Reading a designed interface, one substitution at a time

The target is a DUF6877 domain-containing protein from Clostridium, and the binder is a 75-residue minibinder.

Target sequence: MIKRNISINRLSDLIYCSGLLKPYIFNDIYQRVRDWIYSGGTLKDDYIKRQYKYAENVINYRKNKKRKNVLI
Starting binder, the first reference: MSLVEKIFKNVPSSKIVKVIKSYVEAAKKAKKNGEKEQFEEIKKFIREFIKAKKFQNYSLIKRFKILALYQEIED

Structure prediction before any mutation:
Amino acid sequence: MIKRNISINRLSDLIYCSGLLKPYIFNDIYQRVRDWIYSGGTLKDDYIKRQYKYAENVINYRKNKKRKNVLI
Amino acid sequence: MSLVEKIFKNVPSSKIVKVIKSYVEAAKKAKKNGEKEQFEEIKKFIREFIKAKKFQNYSLIKRFKILALYQEIED
Repeated sequence: MIKRNISINRLSDLIYCSGLLKPYIFNDIYQRVRDWIYSGGTLKDDYIKRQYKYAENVINYRKNKKRKNVLI
Repeated sequence: MSLVEKIFKNVPSSKIVKVIKSYVEAAKKAKKNGEKEQFEEIKKFIREFIKAKKFQNYSLIKRFKILALYQEIED
């Protein structure tokens, strides 16, 4: 049942939803998070929360695109 | 030899997530008990482990799992 948008608020949520992401996107998010840590950042920072939003948007866009294509 | 290097040498990749989880649980216990030095030591260890070049050799899902475990104890 996929009646509502996916919500991602922490890395464990992202892992749970990883099957809904193309592998190259999942790897891209890893690289962004790793680079942030290398620069001295933390996993509580807004930059990391923006990666959650990125993943949400990609997943929800794919679902909306598929629904649109089916209706058309 | 650092603890990071000892873990890479001695812990097979099939067990690495479980081993890191045990360190995360130890850090949570140290924080609960007011043992700030031990808590910070474990945090530093896991952060250095994640930053190590050899960490990149783990599968993507394992790397994410370890990051998620670290997130549980990062301020």

Structures and outcomes alike are computed, not measured: each effect comes from comparing how a structure prediction model scores the interface before and after a change.

Trial 1. Can you tell me whether Q56->R, in helix 4 of the binder, improves or worsens predicted binding to the target?
Result: It is predicted to worsen it. In the reference, Q56 hydrogen-bonds to target residues Y30 and R34 and lies against R34. R56 keeps only a marginal touch on R34, and the backbone hydrogen bond from binder K51 to target Y38 also goes. A likely reason is charge: arginine brings a second positive group up to R34. The reference stays as it is.

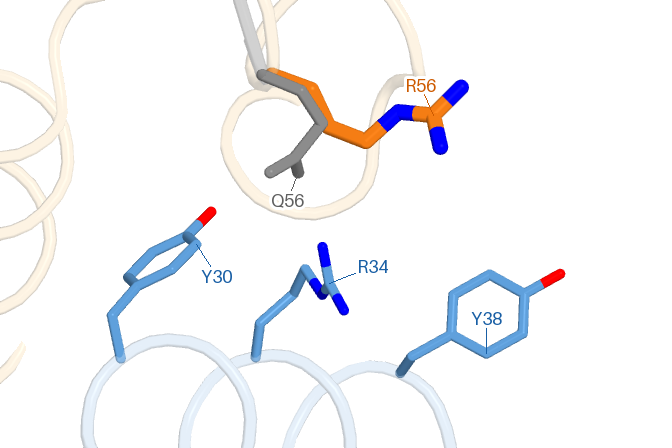
Close-up of Q56->R, with the old side chain gray, the new one orange, and target residues Y30, R34 and Y38 blue. Only one of the repeated predictions is pictured each time, with dashes for its possible hydrogen bonds; the text follows the consensus of the predictions, so the two can differ.

Trial 2. Sort I50->L, E74->F and D75->N, made together, into one of three bins: predicted stronger binder, weaker binder, or no change.
Result: Weaker binder, by a large predicted margin. E74, near the end of helix 5, rests on target T42 and L43 and hydrogen-bonds to the backbone of L43; F74 holds no lasting contact. N75 loses a slight touch on target K44, while L50 in helix 3 shifts a faint contact from I37 to Y38. Losing the polar grip at 74 may matter, but the three changes cannot be separated. The reference is unchanged.

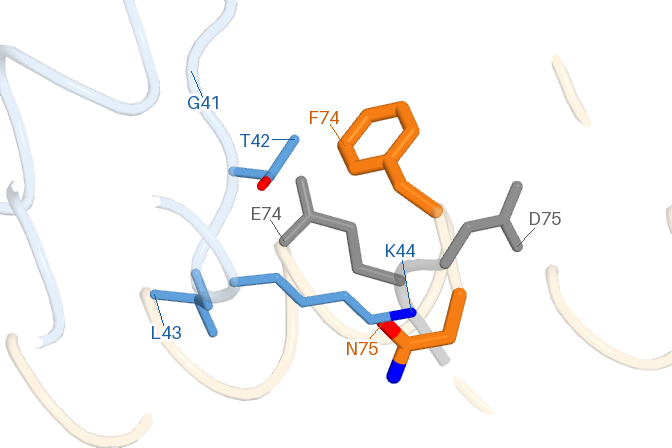
Close-up of E74->F and D75->N, with target residues G41, T42, L43 and K44.

Trial 3. Suppose K51->I, F55->W and A68->F were introduced into the binder together. What would happen to its predicted binding?
Result: It would probably weaken, and by a lot. K51, in helix 3, lies along target I37 and Y38; I51 keeps only Y38. F55, in helix 4, covers target Y30, yet W55 finds no stable partner. F68, in helix 5, still meets target L11 and adds S12. Bulkier aromatic rings may fit poorly here, though the trial cannot say which change does the harm. The reference stands.

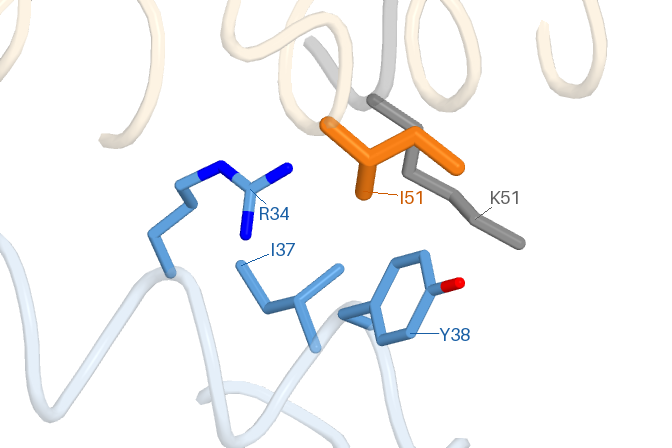
Close-up of K51->I, with target residues R34, I37 and Y38.

Trial 4. True or false: D75->W, in the loop at the binder's end, makes the binder a weaker predicted binder of the target.
Result: True, it is predicted to become much weaker. D75 makes only a slight contact with target K44, and the model does not settle on a trustworthy placement for the W75 variant. Tryptophan removes a negative charge close to a lysine, which may contribute, but so small a contact does not explain so large a loss. The reference is kept.

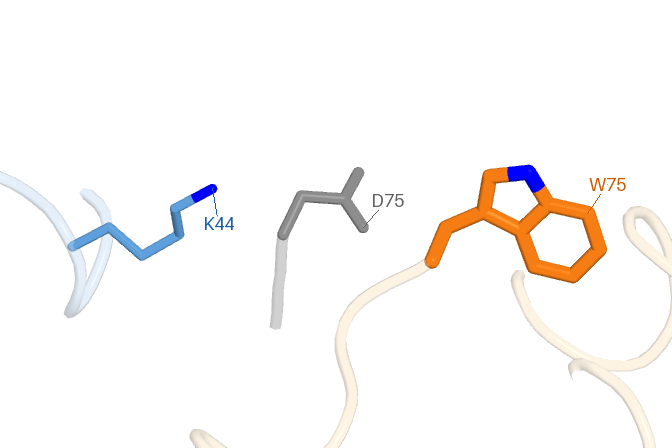
Close-up of D75->W, the variant laid onto the earlier design's pose, with target residue K44.

Trial 5. Would you expect L60->A, in helix 5, to destabilise the predicted binder–target complex?
Result: Yes, the complex is likely destabilised, and strongly. L60 covers target F26, N27 and Y30, whereas A60 reaches only F26. The simplest inference is size: alanine is too small to fill the space leucine occupies. No other change is involved, so the predicted loss belongs to this position. The reference keeps L60.

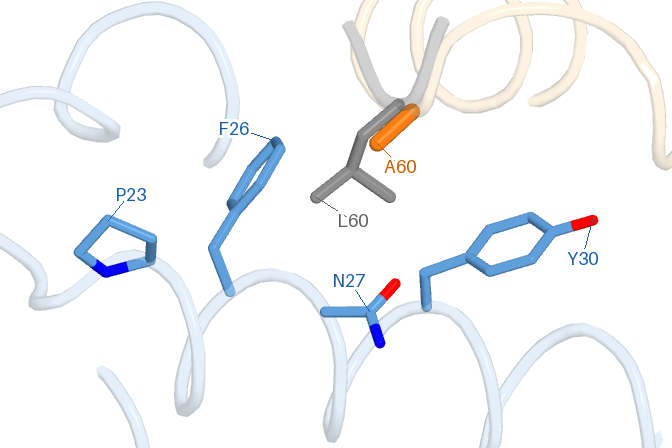
Close-up of L60->A, with target residues P23, F26, N27 and Y30.

Trial 6. So if I introduce R63->L, in helix 5, does predicted binding go down?
Result: Yes, it is predicted to drop. Both R63 and L63 lie against target Y30, so the direct contact survives. Losses appear elsewhere: K51 gives up target I37 and its backbone hydrogen bond to Y38, and Q71 loses its hydrogen bond to the backbone of L43. Binder I50 and L67 gain contacts with I37 and V33, without making up the difference. Why a change at 63 should disturb the others is not clear from the contacts. The reference holds.

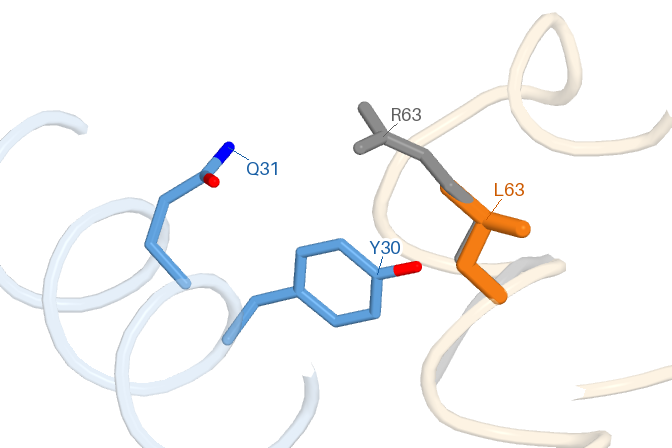
Close-up of R63->L, with target residues Y30 and Q31.

Trial 7. Can you tell me whether F64->W, Q71->L and D75->Q, made together, improve or worsen predicted binding?
Result: They are predicted to worsen it greatly. F64 is the broadest contact in the reference, meeting target L11, L14, I15, F26, I29 and Y30. Q71, also in helix 5, hydrogen-bonds to Y52 and to the backbone of L11 and L43. The variant has no dependable predicted pose, so its new contacts cannot be read. Tryptophan may be too large at 64, and leucine cannot replace glutamine's side-chain hydrogen bonds, but the blame stays shared. The reference is unchanged.

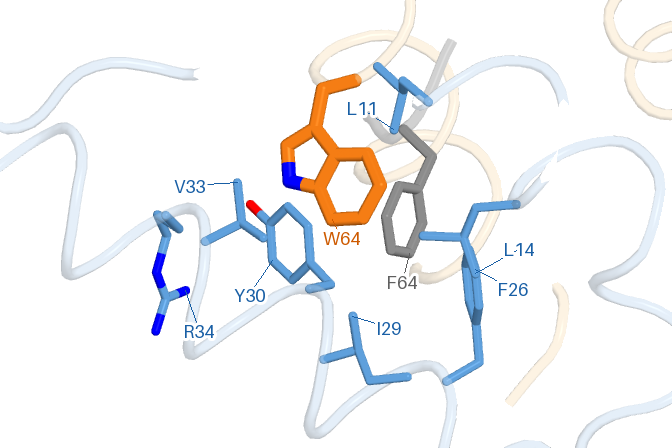
Close-up of F64->W, with target residues L11, L14, F26, I29, Y30, V33 and R34.

Trial 8. Sort K51->S, in helix 3, into one of three bins: predicted stronger binder, weaker binder, or no change.
Result: Weaker binder, as predicted. K51 lies along target I37 and Y38 and hydrogen-bonds to Y38 through its backbone. S51 only grazes the same two residues, and the hydrogen bond is gone. Serine is much shorter than lysine, which plausibly explains the lost coverage. The reference keeps K51.

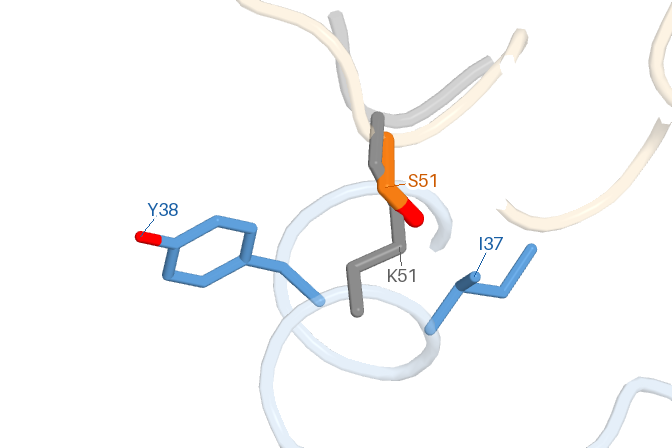
Close-up of K51->S, with target residues I37 and Y38.

Trial 9. Suppose R47->L, Q56->E and E74->L were introduced together. What would happen to predicted binding?
Result: It would likely improve. E56 keeps a hydrogen bond to target Y30, now lies against both Y30 and R34, and forms a salt bridge with R34. L74 rests on target L43 and K44, with a backbone hydrogen bond to K44. L47, in helix 3, gives up R47's hydrogen bonds to the backbone of I37 and G41 for a slight touch on I37. Opposite charges at E56 and R34 offer a likely reason, though the trial does not isolate it. All three substitutions carry forward into a new reference.

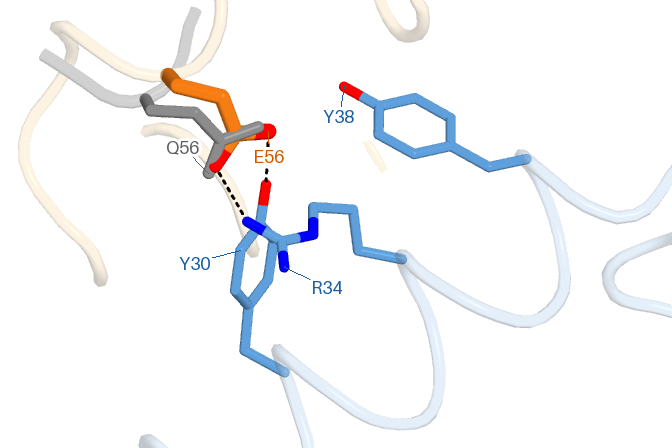
Close-up of Q56->E, with target residues Y30, R34 and Y38.

Trial 10. True or false: E56->N, L60->F and A68->P, made together, give a weaker predicted binder of the target.
Result: True, it is predicted to become far weaker. The reference has E56 paired with target R34, L60 over F26, N27 and Y30, and A68 against L11 and S12. No reliable pose emerges for the variant. Asparagine lacks the charge for the salt bridge, and proline tends to disrupt a helix such as helix 5; either could contribute. The reference from trial 9 remains.

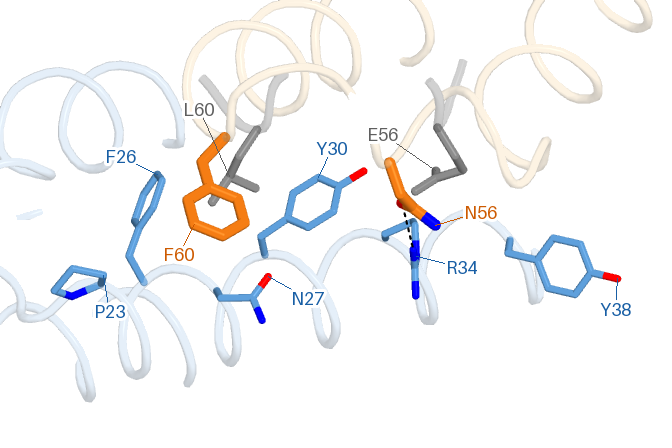
Close-up of L60->F and E56->N, with target residues P23, F26, N27, Y30, R34 and Y38.

Trial 11. Would you expect Q71->E, in helix 5, to destabilise the predicted complex?
Result: No, complex stability likely stays about the same. E71 still hydrogen-bonds to target Y52 and to the backbone of L11, and still lies against L11 and L43. It loses the hydrogen bond to the backbone of L43 and adds contact with R10. Glutamate is close to glutamine in size and also polar, which fits the small effect. The substitution is not carried forward.

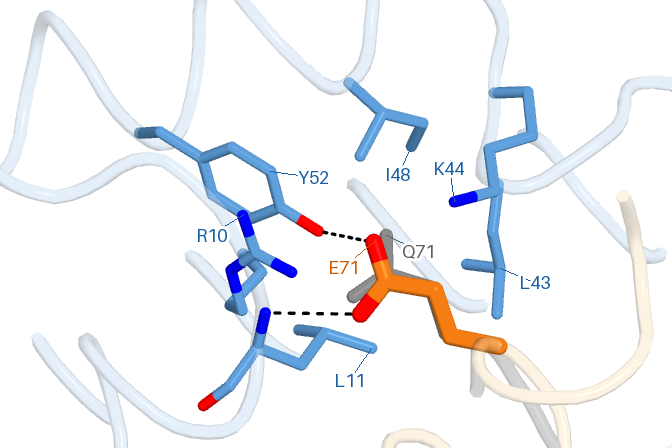
Close-up of Q71->E, with target residues R10, L11, L43, K44, I48 and Y52.

Trial 12. So if I introduce L67->N, in helix 5, does predicted binding go down?
Result: Yes, it is predicted to drop sharply. L67 lies against target Y30. With N67 the model offers no pose worth trusting, so the replacement contacts are unknown. A polar side chain in place of an oily one beside an aromatic ring is a plausible cause. The reference keeps L67.

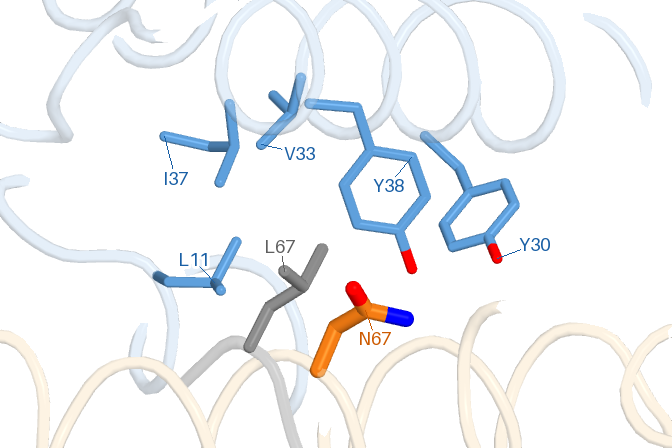
Close-up of L67->N, with target residues L11, Y30, V33, I37 and Y38.

Trial 13. Can you tell me whether E56->L, A68->S and L74->R, made together, improve or worsen predicted binding?
Result: They are predicted to worsen it greatly. L56 cannot form the salt bridge that E56 makes with target R34, and R74 sets a positive charge where L74 meets target L43 and K44. S68 replaces the alanine against L11 and S12. The pose is too uncertain to read, so charge is only a suggested reason and no single change can be blamed. The reference is unchanged.

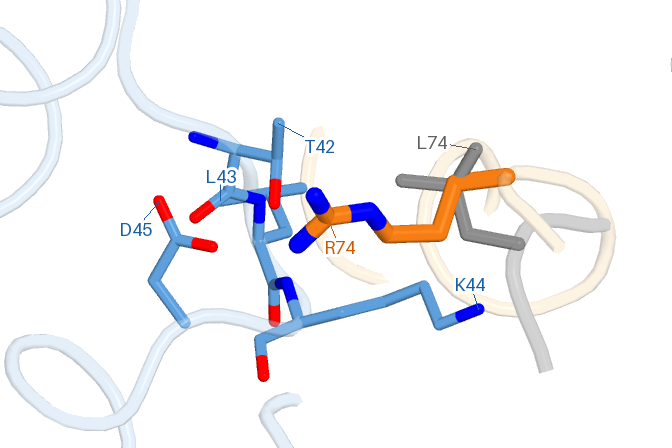
Close-up of L74->R, the variant laid onto the earlier design's pose, with target residues T42, L43, K44 and D45.

Trial 14. Sort A68->L, in helix 5, into one of three bins: predicted stronger binder, weaker binder, or no change.
Result: Weaker binder, by a large predicted margin. A68 sits against target L11 and S12; L68 keeps L11 but loses S12. Nearby, Q71 loses its hydrogen bond to the backbone of L11, K51 leaves I37, and Y70 moves from L43 to I37. Leucine's extra bulk probably forces these neighbours to shift. The reference keeps A68.

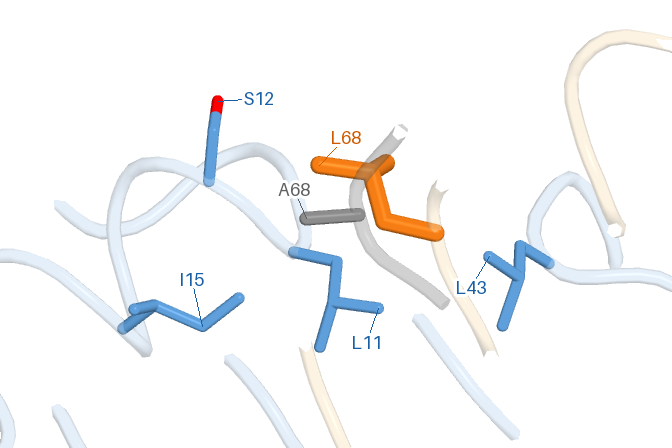
Close-up of A68->L, with target residues L11, S12, I15 and L43.

Trial 15. Suppose K51->V, E56->I and I61->Y were introduced together. What would happen to predicted binding?
Result: It would probably weaken a great deal. V51 stays on target Y38, with a backbone hydrogen bond, but leaves I37. I56 just brushes R34, so the salt bridge and the hydrogen bond to Y30 are gone. Y61, in helix 5, trades F26 for I15. Losing the negative charge opposite R34 is a likely factor, not an isolated one. The reference stands.

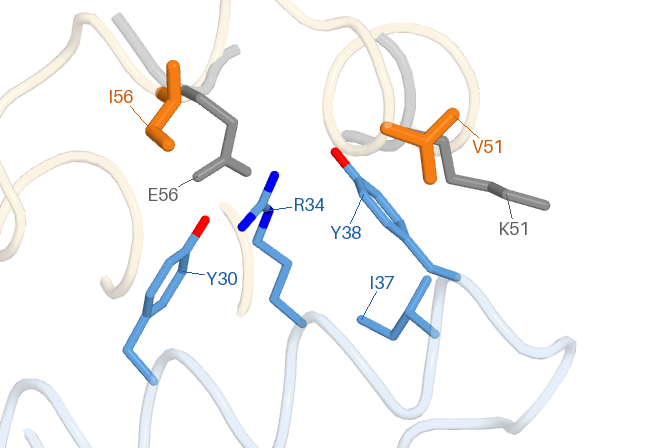
Close-up of K51->V and E56->I, with target residues Y30, R34, I37 and Y38.

Trial 16. True or false: Q71->V, in helix 5, makes the binder a weaker predicted binder of the target.
Result: True, it is predicted to become much weaker. V71 touches target L11, W36 and I37, but every hydrogen bond made by Q71, to Y52 and to the backbone of L11 and L43, disappears. Valine's side chain cannot hydrogen-bond, which probably accounts for much of the loss. New contacts from F64 and L67 to V33, and from L67 to R34, do not compensate. The reference keeps Q71.

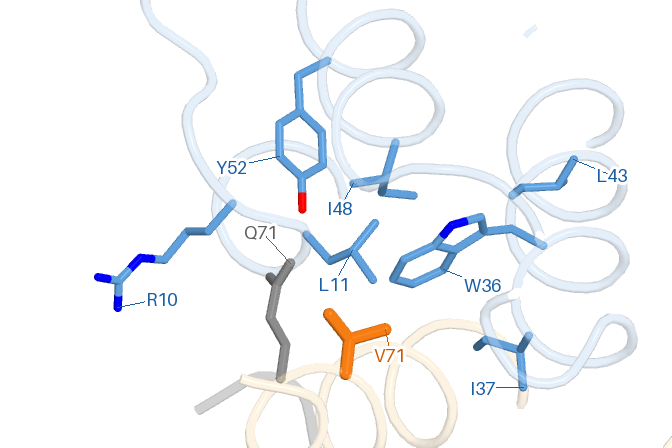
Close-up of Q71->V, with target residues R10, L11, W36, I37, L43, I48 and Y52.

Trial 17. Would you expect K51->W, L67->V and L74->Y, made together, to destabilise the predicted complex?
Result: Yes, the complex is likely destabilised, and severely. These positions meet target I37 and Y38, Y30, and L43 and K44 respectively. The variant's placement is unresolved. Valine is smaller than leucine and may cover Y30 less well, but the trial cannot divide the loss among the three. The reference is kept.

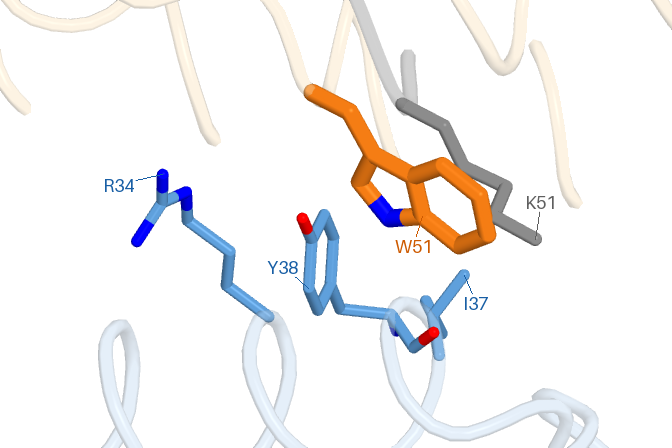
Close-up of K51->W, with target residues R34, I37 and Y38.

Trial 18. So if I introduce K51->L, R63->K and Q71->F together, does predicted binding go down?
Result: Yes, it is predicted to drop steeply. F71 cannot supply the side-chain hydrogen bonds that Q71 makes to target L11, L43 and Y52, a probable part of the cause. L51 and K63 replace residues lying on I37 and Y38, and on Y30. With no firm pose, their shares remain unknown. The reference is unchanged.

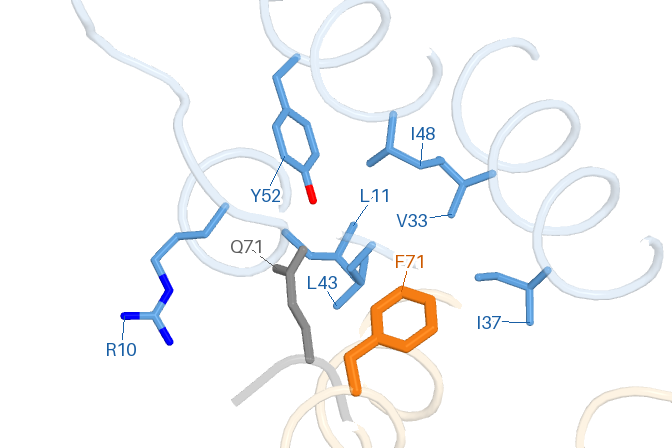
Close-up of Q71->F, with target residues R10, L11, V33, I37, L43, I48 and Y52.

Trial 19. Can you tell me whether F64->Y, in helix 5, improves or worsens predicted binding?
Result: It is predicted to improve it. Y64 keeps the contacts with target L11, L14, I15, F26 and Y30, losing only I29, and adds hydrogen bonds to the backbone of F26 and Y30. Tyrosine keeps phenylalanine's aromatic ring and adds a hydroxyl, which likely explains the gain. The substitution carries forward.

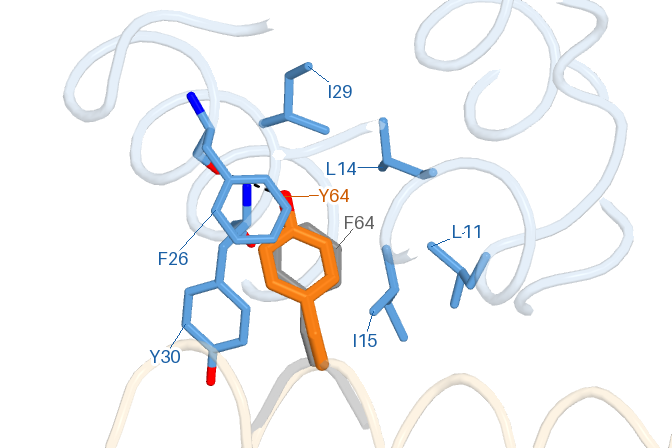
Close-up of F64->Y, with target residues L11, L14, I15, F26, I29 and Y30.

This last reference is the overall best, predicted to bind far better than the start. It carries R47->L, Q56->E, F64->Y and E74->L.

Final binder: MSLVEKIFKNVPSSKIVKVIKSYVEAAKKAKKNGEKEQFEEIKKFILEFIKAKKFENYSLIKRYKILALYQEILD

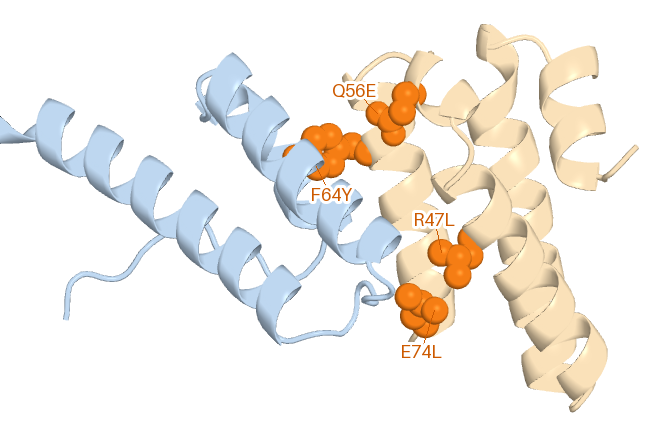
The whole final complex, target pale blue and binder pale orange, with side chains that differ from the start as orange spheres.

What this target wants from a binder

The predictions favor a helix 5 that is oily in the middle and polar in one chosen place. At 64, an aromatic ring with a hydroxyl suits the pocket lined by target L11, L14, I15, F26 and Y30. Leucine is favored at 60 and 67, over F26, N27 and Y30; trimming the first or making the second polar is predicted to cost a lot. Position 68 wants a small alanine against L11 and S12, since leucine alone is predicted to do great harm.

Position 71 needs a polar side chain that can hydrogen-bond near L11, L43 and Y52: glutamine and glutamate score alike, while valine fares far worse. At 56, a negative charge facing R34 looks best and a positive one is unfavorable, though glutamate's gain came alongside two other changes. Leucine at 74, on L43 and K44, shares that doubt.

Lysine at 51, along I37 and Y38, and arginine at 63, on Y30, are best left alone: serine and leucine respectively are predicted to weaken binding, and the other replacements were tested only in groups. Avoid tryptophan at 75, even though the contacts do not explain its large predicted penalty.